Client: The target is an anti-sigma factor antagonist from Saccharothrix: MSEEPTSAPITVRADTIGDVPVLRIAGELDMQTTEVVRGELLVRLDVAGGPLVLDLTEVTFLSSSGLALLVEAAQHAERRGTAFVIAAAHRAVLRPIQATNLDEELPVYPRLDHALAALGGPTGARTSSPGD

The starting design is a 90-residue minibinder: MKEVIDLIVEILEESDDDLSEDEIEILIDLLKPFFKVGDNIRGEDDDEDDLYLFFGLYYILLENAPPEDRKKIVKKFRKRLKKFRKKLKQ

Here is the predicted structure of the unmutated complex.
């Protein structure tokens, strides 16, 4: 089943790779869109307390509002003891992070597979069934 | 806008002591115009755009934070502002 983006300014998809939840975002993260993402993100950081990857590889714009969301998510995860990592490669995401000196505080990896490896080691997070 | 930037820098860097709640409210008011511009910037990666993004970020963080978190946010803002200004001189 394919998930089609709506005509909304942002698309949020929940996924699971191996046993790791992944929240995939596509579009522009700004004042108009961050509340939608914030709701989905914080719920997943609270439920089960397990790991989460925020996949920003399809985000094309990140404003001050979007940056604030990433900071809040990272702080929320730290308070919960939740492993939280970010996948981002697009200049539209990496540049604002570097410009605001958040690269030392946010766990950003260049690709989704790198982010997954950071949570579960080099072979991925397949712990229960190697054949699945 | 340069005079506002100088005042923000003065407030953050003149003292290492915690700002009072009144001083933090003044800081938030001074930061607000940078958020309005910075949330719409899609331009080229120049120093002025970076400044608007940076000040806009701290406006949101301070505006939305509960009072007990504001002093911690100001400390991080001060530290990162010093690093940010150092890059501009390079």

Where do they meet?

Consultant: The target offers a helical stretch from Ser64 to Val71, another from Arg91 to Thr100, and nearby Asn101, Glu104 and Glu105. Its loops add Glu28, Asp30, Met31, Phe61 and Ser63. The binder lays helix 3 across the middle, with helices 2 and 4 on either side. All structures and outcomes here are computed, not measured.

Client: The first step mutates the binder's aspartate 46 to threonine and arginine 80 to asparagine. What happens?

Consultant: Predicted binding is improved, and this becomes the working design. On helix 4, Asn80 trades arginine's salt bridge to target Glu105 for a hydrogen bond and stays bonded to target Asn101. Loop residue 46 goes from grazing target Arg95 to having no steady contact. Neither mutation can be credited alone.

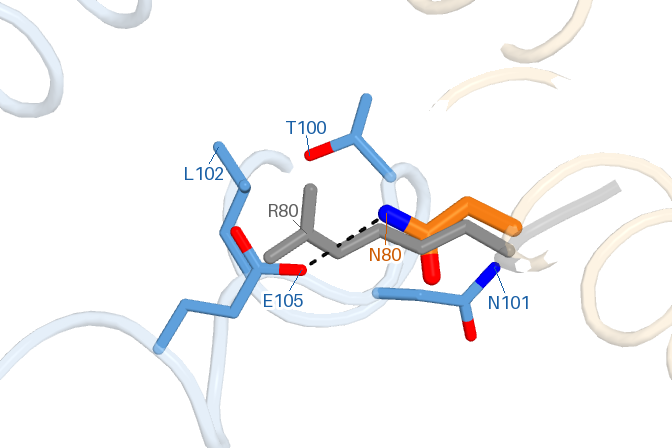
Arginine 80 to asparagine near target Asn101 and Glu105, with the old side chain gray, the new one orange and target residues blue. The close-ups each come from a single predicted structure, whose polar contacts are dashed; the text counts only contacts that most of the models share.

Client: What about leucine 57 to phenylalanine, leucine 61 to aspartate and asparagine 80 to glutamine?

Consultant: Predicted affinity falls. On helix 3, Phe57 reaches target Val71 but leaves Thr100, while Asp61 gives up leucine's contacts with target Ala68 and Val71, a nonpolar patch that probably suits a charge poorly. Gln80 loses the bond to target Glu105.

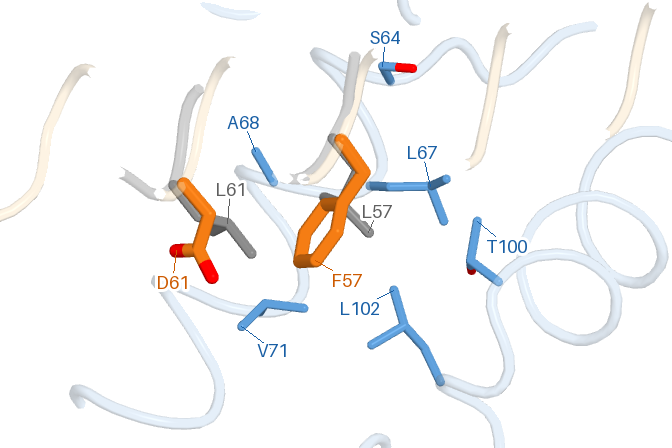
Leucine 57 to phenylalanine and leucine 61 to aspartate, by target Leu67, Ala68 and Val71.

Client: And aspartate 45 to tyrosine, tyrosine 52 to aspartate and lysine 76 to aspartate?

Consultant: That ranks lower. Tyr45 lies against target Arg95 and Pro96 but loses the salt bridge to target Arg91. Asp76 replaces a salt bridge to target Glu105 with a like charge, a plausible cost. Position 52 only skims the target either way.

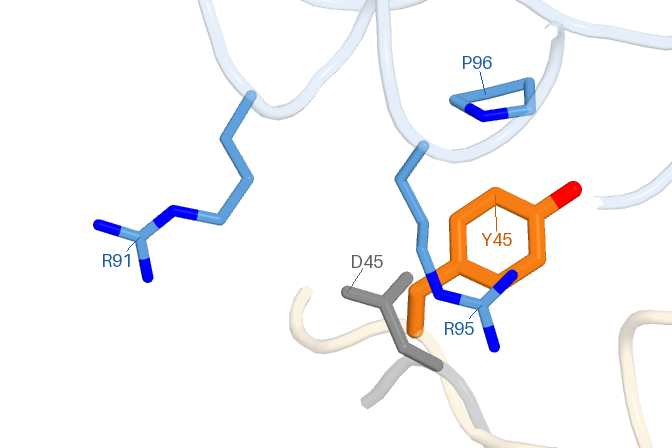
Aspartate 45 to tyrosine, beside target Arg91, Arg95 and Pro96.

Client: Suppose we change leucine 53 to histidine, lysine 83 to histidine and phenylalanine 84 to tryptophan.

Consultant: Predicted affinity falls sharply. His53 shifts toward target Phe61, leaving Leu67 and Thr100, and the binder's Leu61 loses its contacts too, suggesting helix 3 sits differently. His83 drops the salt bridge to target Glu104, while Trp84 remains marginal.

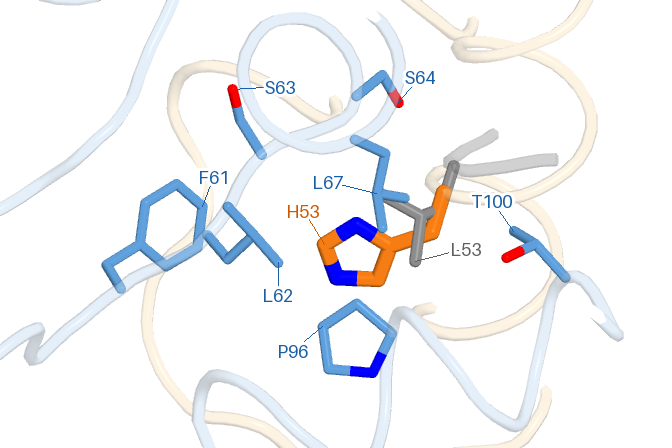
Leucine 53 to histidine, among target Phe61, Ser64, Leu67 and Pro96.

Client: How does aspartate 39 to tyrosine fare with aspartate 45 to glutamine?

Consultant: The pair is expected to reduce affinity. From helix 2, Asp39 hydrogen-bonds to the target's Ser63 and Ser65 side chains and the backbone of Met31, Ser64 and Ser65. Tyrosine keeps only a contact with Met31, probably because its ring cannot stand in for a carboxylate. Gln45 loses the bridge to target Arg91 but touches Pro96.

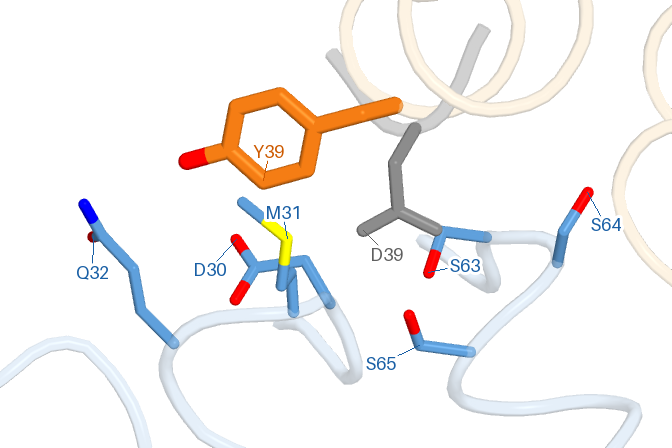
Aspartate 39 to tyrosine, next to target Met31, Ser63, Ser64 and Ser65.

Client: What of aspartate 45 to glutamate, leucine 53 to phenylalanine and phenylalanine 54 to tyrosine?

Consultant: Predicted binding is reduced. Glu45 bridges to both target Arg91 and Arg95, and Tyr54 still meets target Thr100. However, binder residues 53 and 57 lose their backbone hydrogen bonds to target Ser64. The bulkier Phe53 may be holding the helix away.

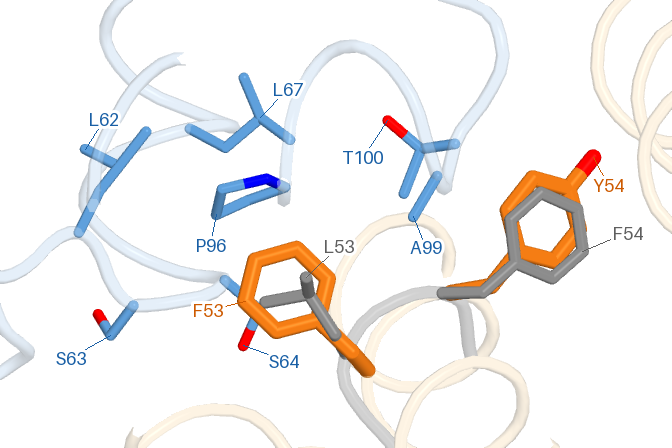
Leucine 53 to phenylalanine and phenylalanine 54 to tyrosine, near target Ser64, Pro96 and Thr100.

Client: Consider arginine 42 to phenylalanine, leucine 57 to tryptophan and lysine 87 to glutamate.

Consultant: This ranks far lower, and the binder cannot be placed reliably, so the new contacts are unknown. The mutations remove Arg42's salt bridges to target Glu28 and Asp30 and replace Lys87, which bonds to target Gln98 and Asn101. Tryptophan may also be too large for Leu57's place.

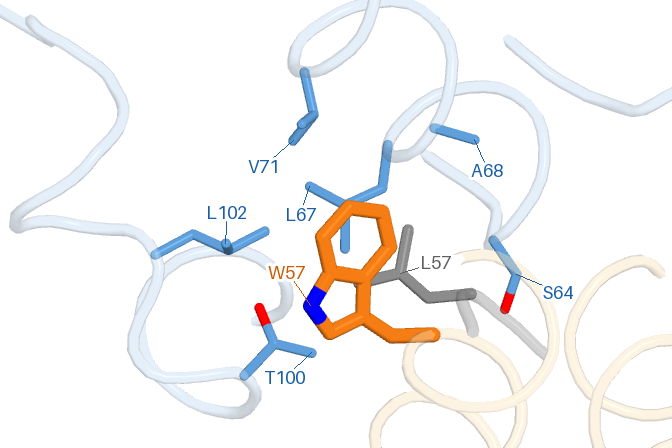
Leucine 57 to tryptophan, with target Leu67, Ala68, Val71 and Thr100.

Client: And aspartate 50 to phenylalanine with asparagine 80 to aspartate?

Consultant: Predicted binding is essentially unchanged, so the working design stays. Phe50 exchanges a salt bridge to target Arg95 for nonpolar contact along Arg95 and Pro96. Asp80 keeps its backbone bond to target Asn101 but brings a like charge near Glu105. Gains and losses may cancel.

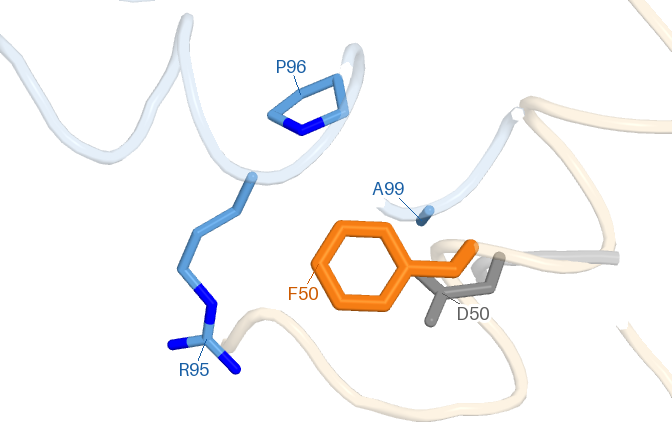
Aspartate 50 to phenylalanine, beside target Arg95, Pro96 and Ala99.

Client: What comes of phenylalanine 54 to histidine, leucine 57 to asparagine and leucine 61 to isoleucine?

Consultant: Predicted affinity drops steeply, with no dependable placement of the binder. The original side chains cover target Leu67, Ala68, Val71, Thr100 and Leu102. Polar groups at 54 and 57 probably suit that largely greasy surface badly.

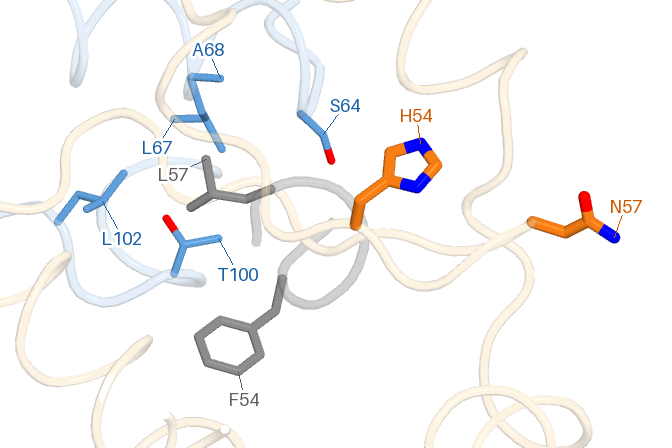
Leucine 57 to asparagine and phenylalanine 54 to histidine, laid onto the earlier design's pose by target Leu67, Thr100 and Leu102.

Client: How about aspartate 39 to tyrosine with leucine 53 to alanine?

Consultant: It ranks much lower. Tyr39 again forfeits the hydrogen bonds around the target's serines. Ala53 keeps its backbone bond to target Ser64 but loses leucine's side-chain contacts, and the binder's Leu57 loses its own bond to that serine. The two mutations' shares cannot be separated.

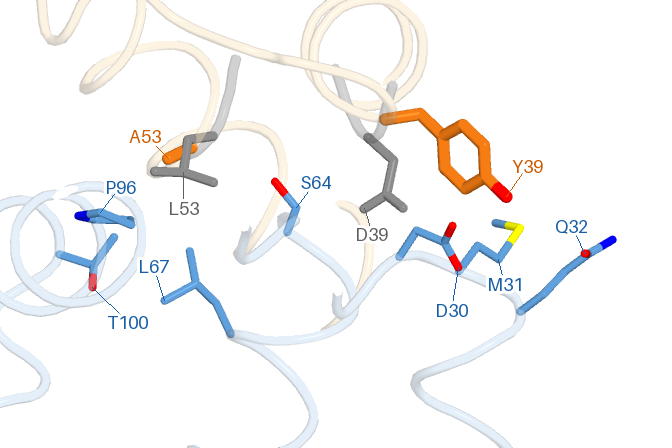
Aspartate 39 to tyrosine and leucine 53 to alanine, with target Met31, Ser64 and Pro96.

Client: What if we change lysine 76 to histidine and asparagine 80 to valine?

Consultant: That is expected to reduce affinity. His76 still touches target Glu105 but without a salt bridge, and Val80 rests against target Asn101 without hydrogen bonds. This polar edge seems to prefer polar or charged partners.

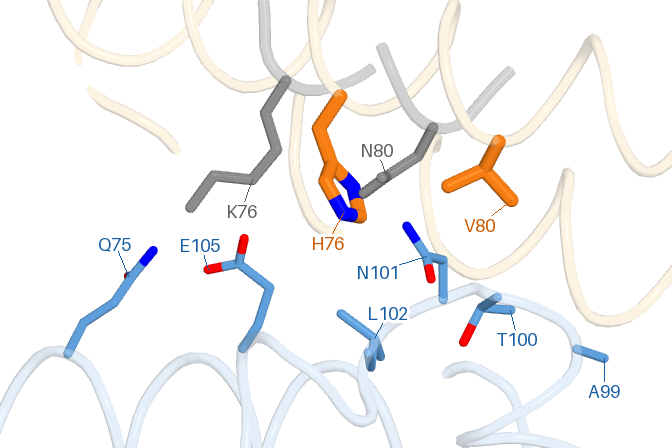
Asparagine 80 to valine and lysine 76 to histidine, near target Asn101 and Glu105.

Client: And aspartate 39 to tryptophan with isoleucine 60 to tryptophan?

Consultant: Predicted binding is greatly reduced. Trp39 only leans on target Asp30, with all of aspartate's hydrogen bonds gone. Trp60 shifts from target Ala68 toward Met31, and the binder's Arg42 loses its bridge to target Asp30. The large rings may crowd this corner.

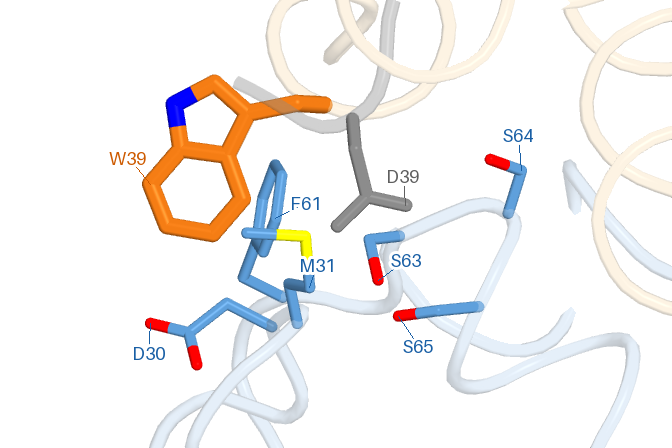
Aspartate 39 to tryptophan, beside target Asp30, Met31, Ser63 and Ser65.

Client: Take phenylalanine 35 to alanine, aspartate 39 to tyrosine and leucine 53 to alanine.

Consultant: The combination ranks far lower. Ala35 no longer covers target Met31, Tyr39 merely brushes target Phe61, and Ala53 is only loosely in contact. The binder's Asn40 and Ile41 gain contacts, which suggests a shifted fit that fails to compensate.

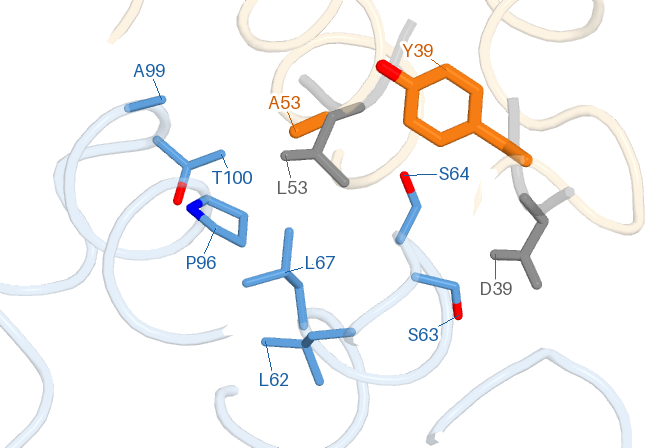
Leucine 53 to alanine and aspartate 39 to tyrosine, with target Ser63, Ser64, Leu67 and Pro96.

Client: What about aspartate 50 to glutamate, leucine 57 to serine and lysine 76 to arginine?

Consultant: Predicted affinity falls a long way. Arg76 preserves the bridge to target Glu105, but Glu50 loses the one to target Arg95. Ser57 hardly reaches target Leu67 and Ala68, probably leaving a gap where leucine fills the center of the interface.

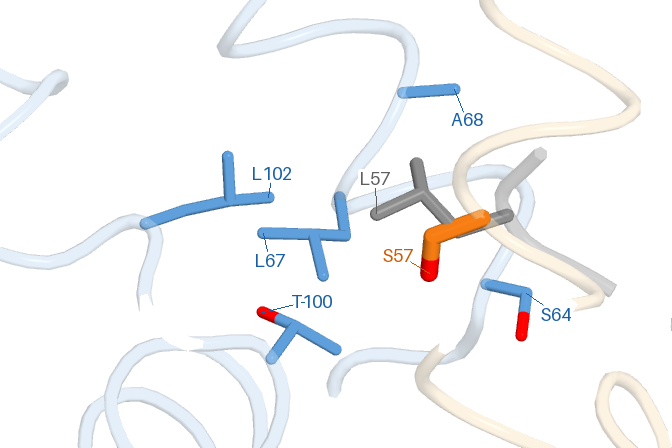
Leucine 57 to serine, among target Leu67, Ala68, Thr100 and Leu102.

Client: And aspartate 39 to glutamate with aspartate 45 to glutamine?

Consultant: Predicted affinity rises, and both mutations join the working design. Glu39 keeps aspartate's hydrogen bonds, while its longer side chain apparently avoids the like charge of target Asp30. Gln45 loses the bridge to target Arg91, but binder Thr46 and Asp47 now engage target Arg95. Binder Leu53 loses several contacts. Since Gln45 also accompanied Tyr39, the predictions clearly favor glutamate over tyrosine there.

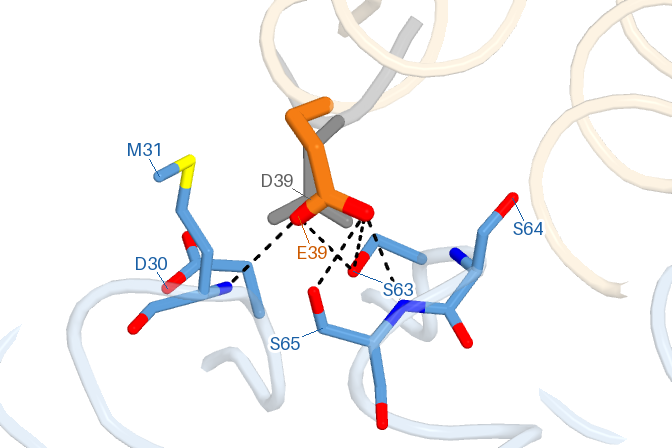
Aspartate 39 to glutamate, with target Asp30, Met31, Ser63, Ser64 and Ser65.

Client: What happens with leucine 53 to alanine, phenylalanine 84 to leucine and arginine 85 to methionine?

Consultant: These are expected to enhance affinity, and they are carried forward. Ala53 gives up contact with target Ser63 and Pro96 but keeps its backbone bond to Ser64. Leu84 settles against target Ala99, which phenylalanine only grazed. Position 85 has no steady contact before or after. The contacts do not fully explain the gain, but Ala53 is evidently tolerated here, with Glu39 in place of the Tyr39 that accompanied it earlier.

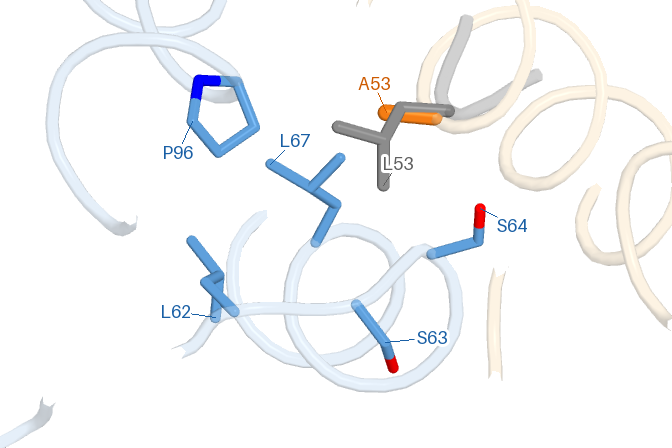
Leucine 53 to alanine, near target Ser63, Ser64, Leu67 and Pro96.

Client: How does glutamate 39 to leucine do with aspartate 50 to phenylalanine?

Consultant: It ranks far lower, and no trustworthy arrangement emerges. Leucine cannot make Glu39's side-chain hydrogen bonds, and Phe50 cannot bridge to target Arg95. Phe50 appeared in an earlier neutral step, so Leu39 is the likelier cause, though the background differs.

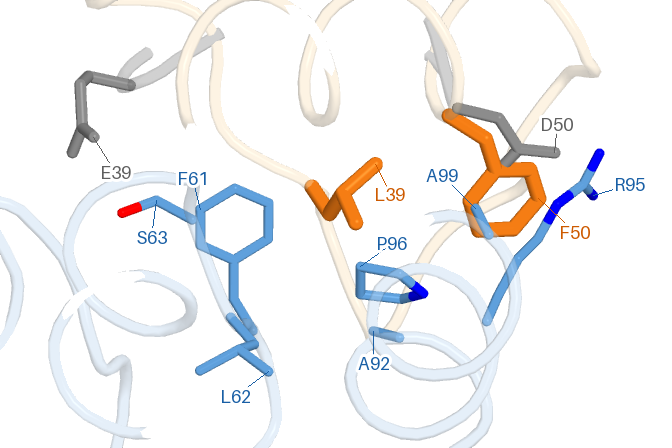
Glutamate 39 to leucine and aspartate 50 to phenylalanine, laid onto the earlier design's pose near target Ser63, Arg95 and Pro96.

Client: Which design is best overall?

Consultant: The working design carrying Glu39, Gln45, Thr46, Ala53, Asn80, Leu84 and Met85. It ranks far higher than the start, and its interface is predicted with confidence: MKEVIDLIVEILEESDDDLSEDEIEILIDLLKPFFKVGENIRGEQTDEDDLYAFFGLYYILLENAPPEDRKKIVKKFRKNLKKLMKKLKQ

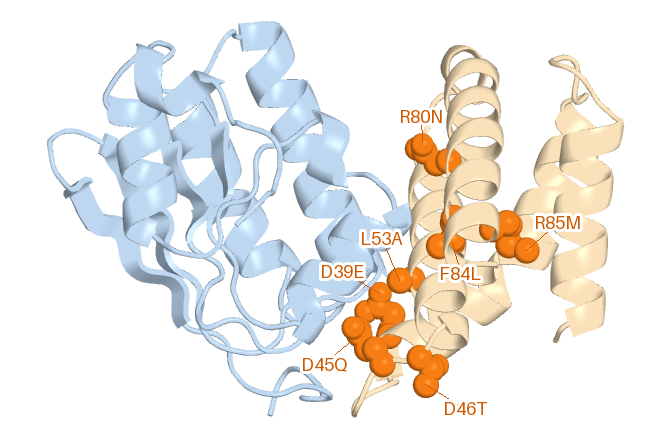
The whole final complex, with the target pale blue, the binder pale orange and side chains that differ from the start as orange spheres.

Client: So what does this target want from a binder?

Consultant: The predictions favor a carboxylate at binder position 39, glutamate in the best design, bonding to target Ser63, Ser65 and the Met31 backbone. Beside it, Phe35 covers that methionine and Arg42 pairs with target Glu28 and Asp30.

In the center, they favor a nonpolar face of Phe54, Leu57, Ile60 and Leu61 over target Leu67, Ala68, Val71 and Thr100, with backbone bonds from binder positions 53 and 57 to target Ser64. Position 53 can be small.

At the edges, they favor matching polarity: Gln45, Thr46, Asp47 and Asp50 around target Arg95, Lys76 and Lys83 opposite target Glu105 and Glu104, and Asn80 and Lys87 bonding to target Asn101.

They disfavor aromatic or greasy residues at 39, rings at 53, polar or bulkier replacements for Leu57, and acids at 61 or 76. Every step combines mutations, so these preferences are inferences from patterns.